# A helical minibinder against a Derxia polyhydroxyalkanoic acid system protein

Target, a polyhydroxyalkanoic acid system family protein from Derxia (possibly a single domain): MASISITRNHQLGLEGARRVSQKVVDKLAEKFGLSSGGWQGNSLAFYRPGVDGKVQISDSRVEVTIELGFMFAGFAGAIEQQLAASIDKAIAAG

Starting binder, 63 residues: SLEEAYRELKRIARRGRSSPEGRELLRYQYRLFREMLRRFPGEEEAIARRFLDALRFLERLFD

Predicted complex (target, then binder):
Amino acid sequence: MASISITRNHQLGLEGARRVSQKVVDKLAEKFGLSSGGWQGNSLAFYRPGVDGKVQISDSRVEVTIELGFMFAGFAGAIEQQLAASIDKAIAAG
Amino acid sequence: SLEEAYRELKRIARRGRSSPEGRELLRYQYRLFREMLRRFPGEEEAIARRFLDALRFLERLFD
């Protein structure tokens, strides 16, 4: 079992962070076949068998955590790299 | 099925041969798959299904 945790600061405000996070989760869902829940406050869950993720936002931070099942543990580094790049790109684009 | 899992492994291996990272991940997944088959006889179909799911996820990582 493996977990990924990525935190980024931003200056987008809460609604900007929500928009960016939704875009990131939508792209991940399309690429990897994930489902996403609706926003529960400032938290957005995404998941599939073997992958459970959550985005937490505030007016100045975005935090993404992913828990990987046993069969996916070897992929943690590659997933983290792609997630970090996606988050950084989305924040930069505003 | 096991046969489907091996077929898919071969297909993805051809694609991943141009990437050292991809080849290493495939070797890890294959080693894990073989270990699971050895440790849990009689569970081959369930193990194969999980392995196929992991391979398809890995393939999407290369896109």

The target's site is largely hydrophobic. Helices supply Phe32, Phe70, Met71, Phe72, Gly74, Phe75 and Ile79, bordered by Lys31, Gln82 and the strand residue Arg48. The binder meets it with its second and third helices.

All structures and effects described here are model predictions, plausible but untested by experiment. Each round mutates the incumbent, the best binder so far.

## The face against Phe32 and Phe75

Round 1 changes tyrosine 28 to leucine, arginine 60 to tyrosine and leucine 61 to tyrosine. Tyr28 lies against the target's Gly74, Arg60 against its Phe32, and Leu61 among its Phe32, Phe75, Ala78, Ile79 and Gln82. Predicted affinity decreases, and the model cannot place the binder reliably. Tyrosine may crowd the space Leu61 fills, though any of the three could be responsible.

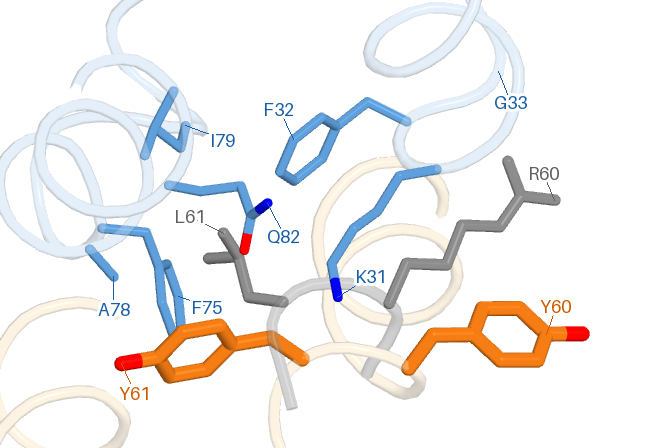
Leucine 61 and arginine 60 to tyrosine near the target's Phe32, Phe75 and Gln82, with old side chains gray, new ones orange and target residues blue. In every panel, a dashed line is a polar contact in that particular model; the description keeps to bonds found in a majority of the models.

Round 2 takes phenylalanine 57 to lysine and arginine 60 to glutamine. Both touch the target's Phe32, and Phe57 also reaches its Arg48, Phe72, Phe75 and Ile79. The pair is computed to be unfavorable, leaving the docking uncertain. A charge in that oily pocket is the likelier cause.

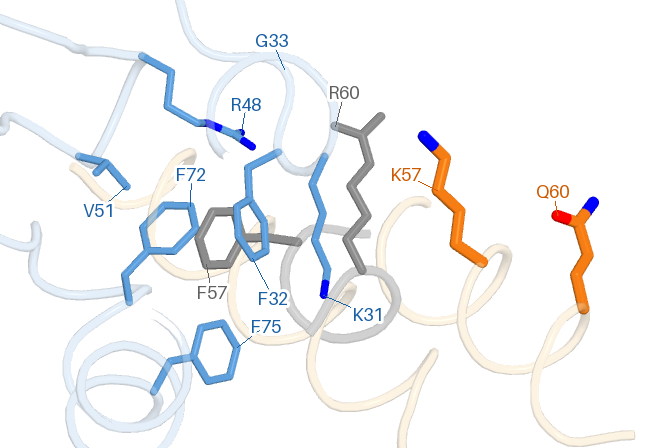
Phenylalanine 57 to lysine and arginine 60 to glutamine, overlaid on the incumbent's pose near the target's Phe32 and Arg48.

Round 3 alters the same pocket residue alone, phenylalanine 57 to glutamate. This is predicted to destabilize the complex, and no dependable arrangement emerges. Pairing with the target's Arg48, if possible, seems unable to replace the ring's packing.

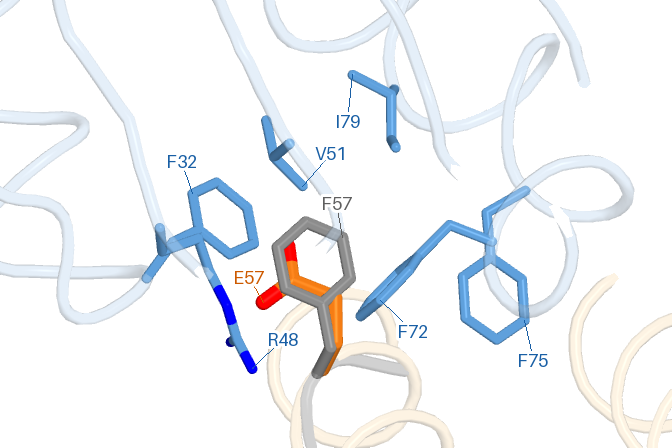
Phenylalanine 57 to glutamate, overlaid on the incumbent's pose near the target's Phe32, Arg48 and Phe72.

Round 4 combines glutamine 29 to tryptophan, arginine 60 to leucine and aspartate 63 to glutamate. Gln29 hydrogen-bonds to the target's Met71 backbone and touches its Phe75; Arg60 meets its Phe32, and Asp63 grazes its Lys31. Predicted affinity falls, with no settled binding mode. The indole may be too large, but it is not tested separately.

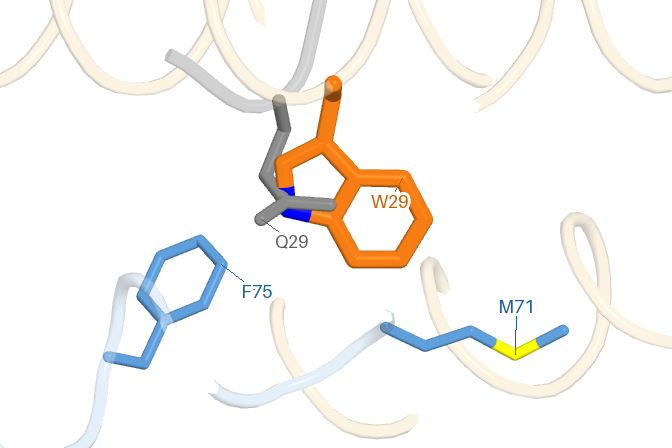
Glutamine 29 to tryptophan beside the target's Met71 and Phe75.

Round 5 returns to the aromatic pocket with phenylalanine 57 to asparagine. The mutation is computed to be unfavorable, and the binder's position is unresolved. Asparagine is neutral, so lost hydrophobic surface probably matters even without a buried charge.

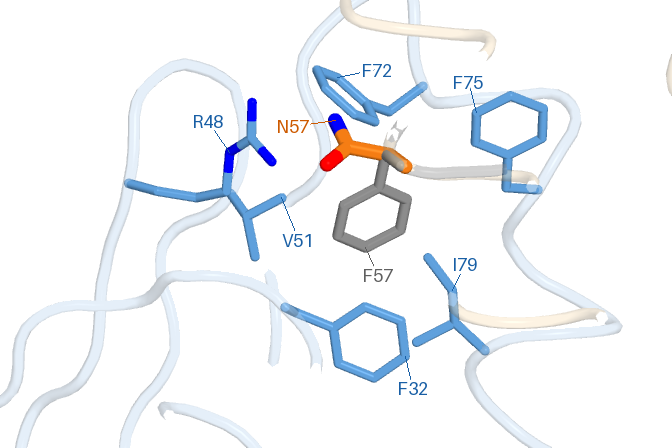
Phenylalanine 57 to asparagine, overlaid on the incumbent's pose near the target's Phe32, Phe72 and Ile79.

Round 6 pairs tyrosine 28 to methionine, at the target's Gly74, with phenylalanine 57 to arginine, in the pocket. The model predicts a less stable complex of uncertain geometry. Arginine would bring positive charge near the target's Arg48, although the methionine may contribute too.

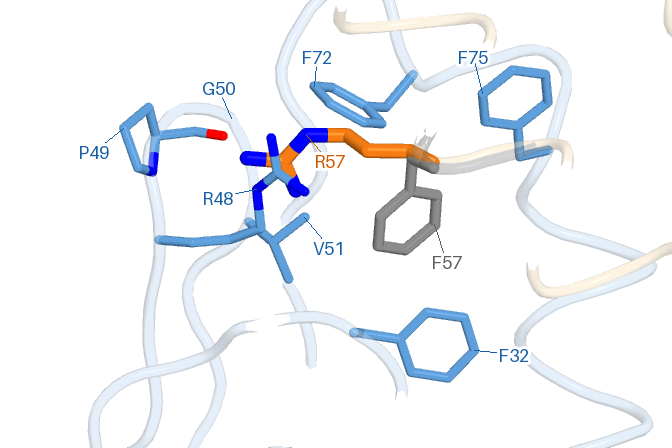
Phenylalanine 57 to arginine, overlaid on the incumbent's pose near the target's Phe32 and Arg48.

Round 7 makes leucine 25 to methionine, leucine 61 to tyrosine and aspartate 63 to glutamine. Both leucines touch the target's Phe75, while Asp63 skims its Lys31. Predicted affinity decreases, and the fit is ill-defined. Tyr61 is shared with round 1, which casts suspicion on it without isolating it.

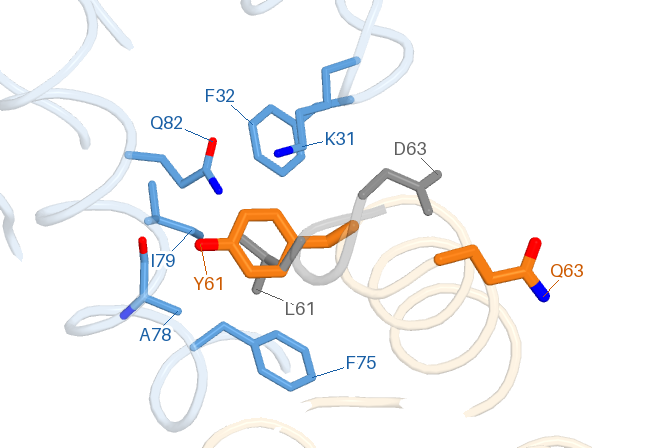
Leucine 61 to tyrosine and aspartate 63 to glutamine near the target's Lys31, Phe32 and Gln82.

Round 8 changes leucine 25 to glutamate, where the leucine rests on the target's Phe75. This is predicted to destabilize the complex, with no trustworthy placement. A carboxylate is presumably a poor cover for an aromatic ring. The starting binder remains the incumbent.

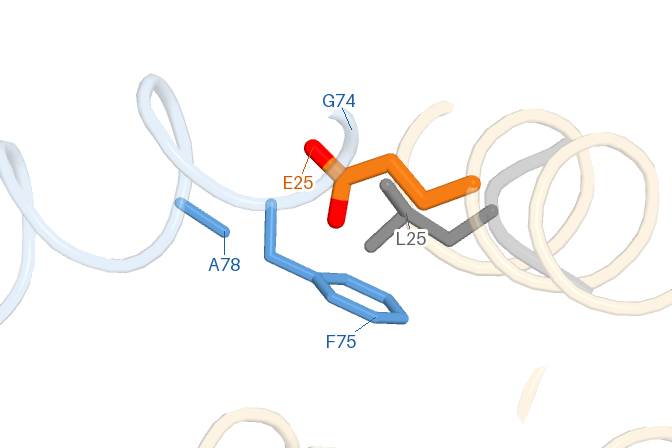
Leucine 25 to glutamate beside the target's Gly74, Phe75 and Ala78.

## The Phe70 and Met71 patch, and the opposite edge

Round 9 brings glycine 16 to leucine and leucine 32 to arginine. Gly16, in the first helix, has no lasting target contact; Leu32 packs against the target's Phe70 and Met71. Predicted affinity increases, and both mutations enter the incumbent. Arg32 keeps touching Phe70 and hydrogen-bonds to its backbone. The binder's Met36 and Ala54 gain the target's Met71 and Phe72 respectively, and Arg60 gains a backbone hydrogen bond with its Lys31. Arginine's nonpolar stem and polar tip may suit this edge, while Leu16, still off the interface, may steady its helix. Their contributions cannot be separated.

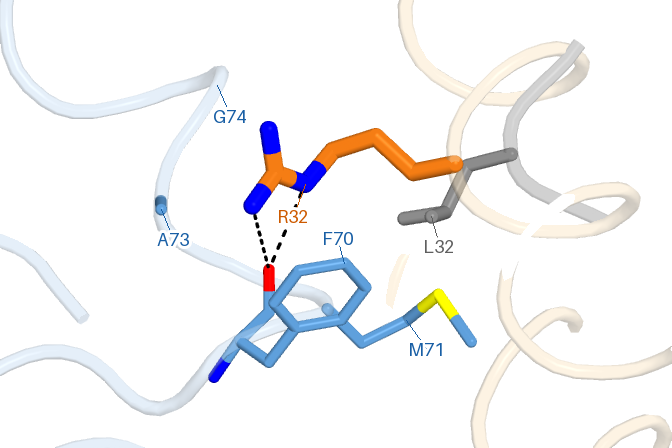
Leucine 32 to arginine beside the target's Phe70, Met71 and Ala73.

Round 10 changes arginine 60 to glutamate, at the contact with the target's Lys31 and Phe32. The charge reversal is computed to be unfavorable, and the docking becomes doubtful. Glutamate's shorter stem may cover Phe32 less well, whatever its attraction to Lys31.

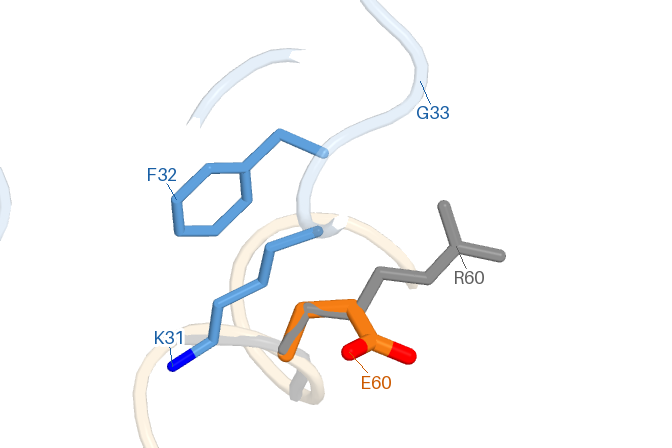
Arginine 60 to glutamate beside the target's Lys31 and Phe32.

Round 11 joins arginine 50 to tyrosine, against the target's Met71, with arginine 60 to threonine, against its Lys31 and Phe32. Predicted affinity drops sharply, and no clear pose is found. Threonine is short and a poor helix former, but Tyr50 may share the blame.

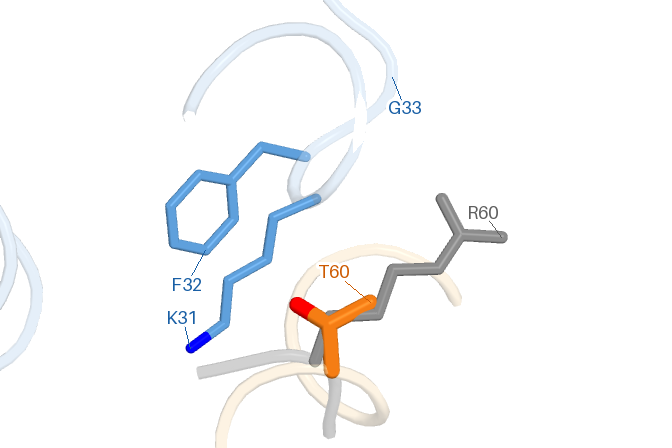
Arginine 60 to threonine beside the target's Lys31 and Phe32.

Round 12 comprises phenylalanine 33 to leucine, glutamate 35 to aspartate and leucine 58 to phenylalanine. Phe33 and Glu35 only brush the target's Met71 and Phe70 respectively; Leu58 sits on its Phe75. The set is predicted to destabilize the complex, whose structure is left uncertain. Crowding at 58 or disturbed packing within the binder could explain it.

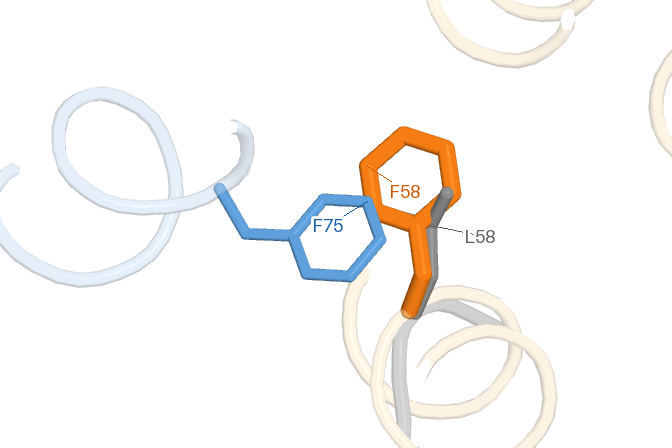
Leucine 58 to phenylalanine beside the target's Phe75.

Round 13 changes phenylalanine 51 to glutamate, replacing a ring that contacts the target's Met71. This is computed to be strongly unfavorable, with no credible docking. The size of the loss suggests that Phe51 may also support the binder's own core.

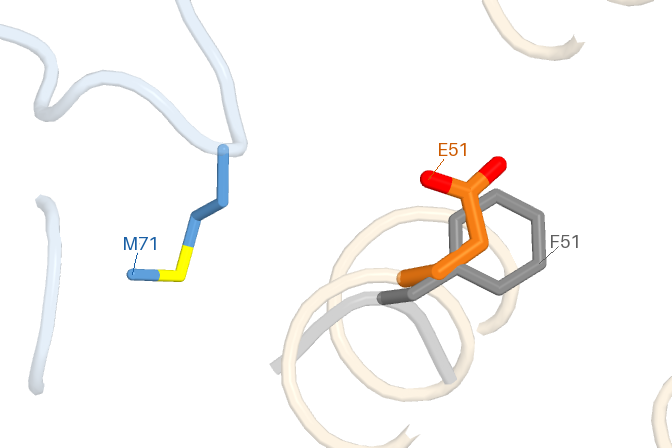
Phenylalanine 51 to glutamate beside the target's Met71.

Round 14 trims glutamine 29 to alanine, removing the side chain that bonds to the target's Met71 backbone and touches its Phe75. Predicted affinity rises, and Ala29 is carried forward. It still meets Phe75, and the binder's Tyr28 gains a hydrogen bond to the target's Gly74 backbone. However, Arg32 loses its bond to the target's Phe70, and Met36 and Ala54 lose their packing on its Met71. The contacts alone do not explain the gain; a small, helix-favoring residue may simply seat better, consistent with the tryptophan result in round 4.

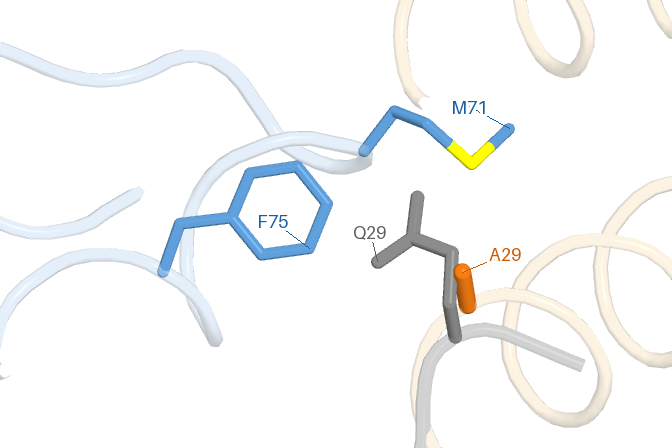
Glutamine 29 to alanine beside the target's Met71 and Phe75.

## The rims at Lys31 and Gly74

Round 15 changes arginine 60 to lysine, next to the target's Lys31 and Phe32. Predicted affinity is essentially unchanged, and the incumbent stays. Lysine preserves the backbone hydrogen bond and the packing, suggesting that either long, basic side chain serves.

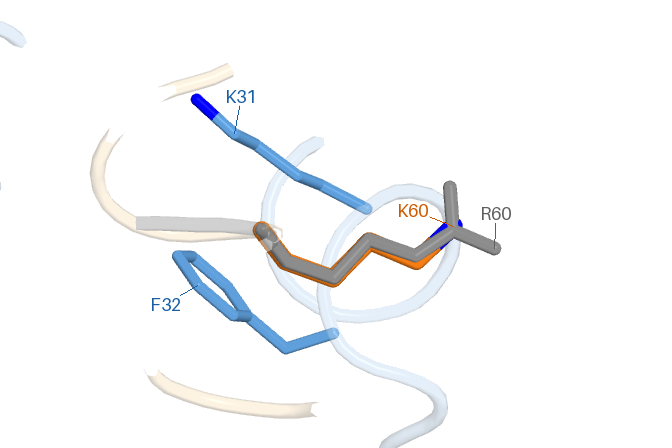
Arginine 60 to lysine beside the target's Lys31 and Phe32.

Round 16 makes leucine 58 to tryptophan, arginine 60 to methionine and leucine 61 to valine. The old residues cover the target's Phe75, its Lys31 and Phe32, and its Phe32, Ala78, Ile79 and Gln82, respectively. The combination is predicted to destabilize the complex greatly, leaving no reliable pose. Tryptophan may overfill one space while valine underfills another, and the charge at 60 is also gone.

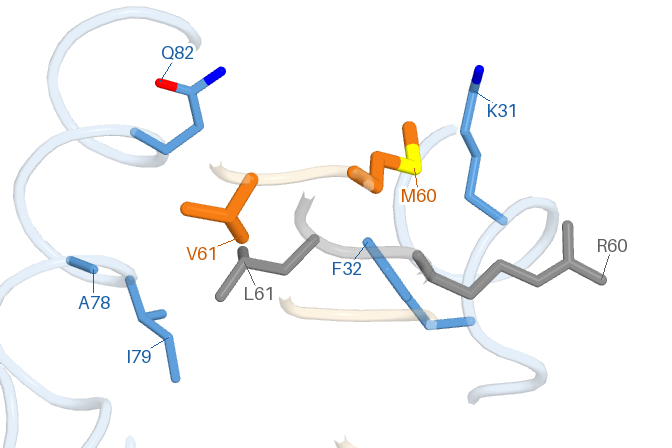
Leucine 61 to valine and arginine 60 to methionine near the target's Phe32, Ile79 and Gln82.

Round 17 lengthens aspartate 63 to glutamate at the binder's tail, which hardly reaches the target's Lys31. The computed effect is neutral, and the mutation is not kept. Glu63 makes the same glancing contact, probably too peripheral to matter.

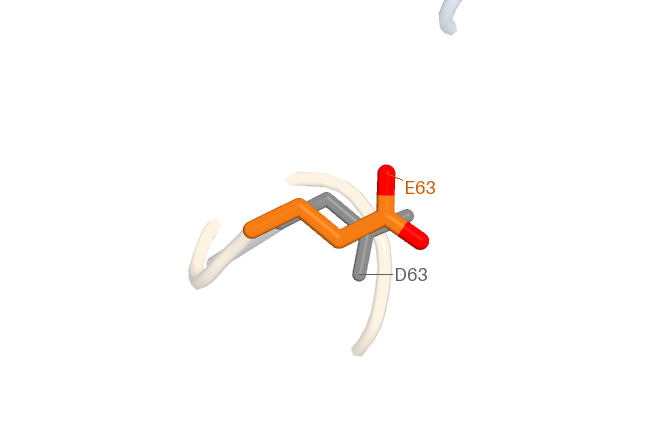
Aspartate 63 to glutamate, with no target residue close enough to show.

Round 18 introduces leucine 25 to phenylalanine and tyrosine 28 to phenylalanine. Leu25 now only skirts the target's Gly74, Phe75 and Ala78, while Tyr28 packs and hydrogen-bonds at its Gly74. Predicted affinity decreases steeply, and the binder cannot be positioned with assurance. Added bulk at 25, or a ring at 28 without its hydroxyl, may fit poorly.

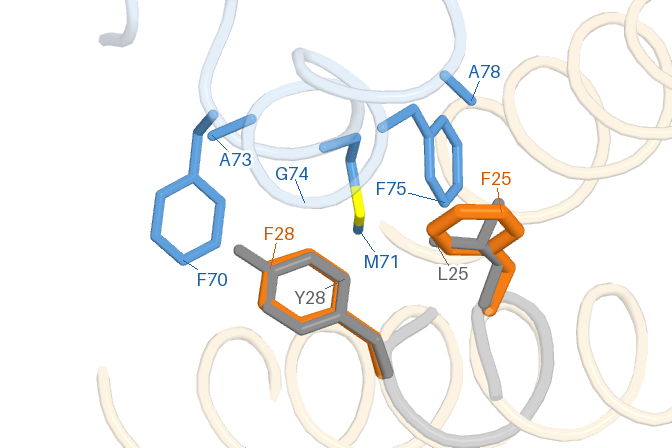
Tyrosine 28 and leucine 25 to phenylalanine near the target's Gly74, Phe75 and Ala78.

Round 19 combines tyrosine 28 to glycine, arginine 50 to glutamine and arginine 60 to lysine. Tyr28 engages the target's Gly74, Arg50 grazes its Met71, and Arg60 meets its Lys31 and Phe32. Predicted affinity increases greatly, and all three are kept. Gly28 has no steady target contact, while Gln50 and Lys60 contact the target as their predecessors did. The binder's Arg32 now reaches the target's Ala73, and Met36 and Ala54 regain its Met71. Since Lys60 alone is neutral, the gain probably involves 28 or 50. Removing the ring may let the helix settle closer, though this is not isolated.

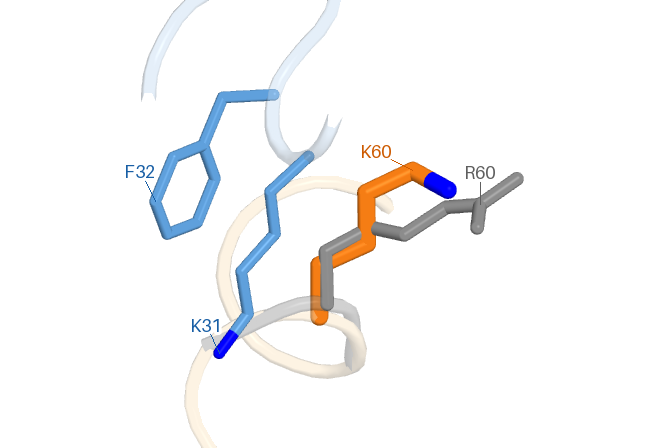
Arginine 60 to lysine beside the target's Lys31 and Phe32.

## The whole interface

The round 19 design is the best overall, with a confidently modelled interface and far higher predicted affinity than the start. It carries Leu16, Gly28, Ala29, Arg32, Gln50 and Lys60.

Final binder: SLEEAYRELKRIARRLRSSPEGRELLRGAYRRFREMLRRFPGEEEAIARQFLDALRFLEKLFD

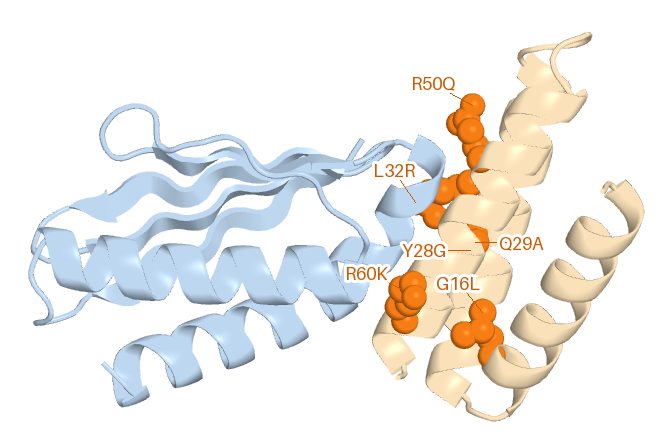
The final complex, with the target pale blue, the binder pale orange and side chains that differ from the start as orange spheres.

The predictions favor a hydrophobic center on the binder: Phe57 in the pocket formed by the target's Phe32, Phe72 and Ile79, Phe51 and Met36 on its Met71, Leu25, Ala54 and Leu58 on its Phe75, and Leu61 between its Phe32 and Gln82. On the second helix they favor alanine at 29 and, with less certain individual credit, glycine at 28 and arginine at 32, bonded to the target's Phe70 backbone.

At the rim, the favored design keeps Asp53 in a salt bridge with the target's Arg48, and either lysine or arginine suits 60. Position 63 accepts either acid. The predictions disfavor glutamate at 25, 51 and 60, and every polar replacement tried at 57. Large aromatics at 25, 29, 58 and 61 also look best avoided, although each appears only alongside other mutations.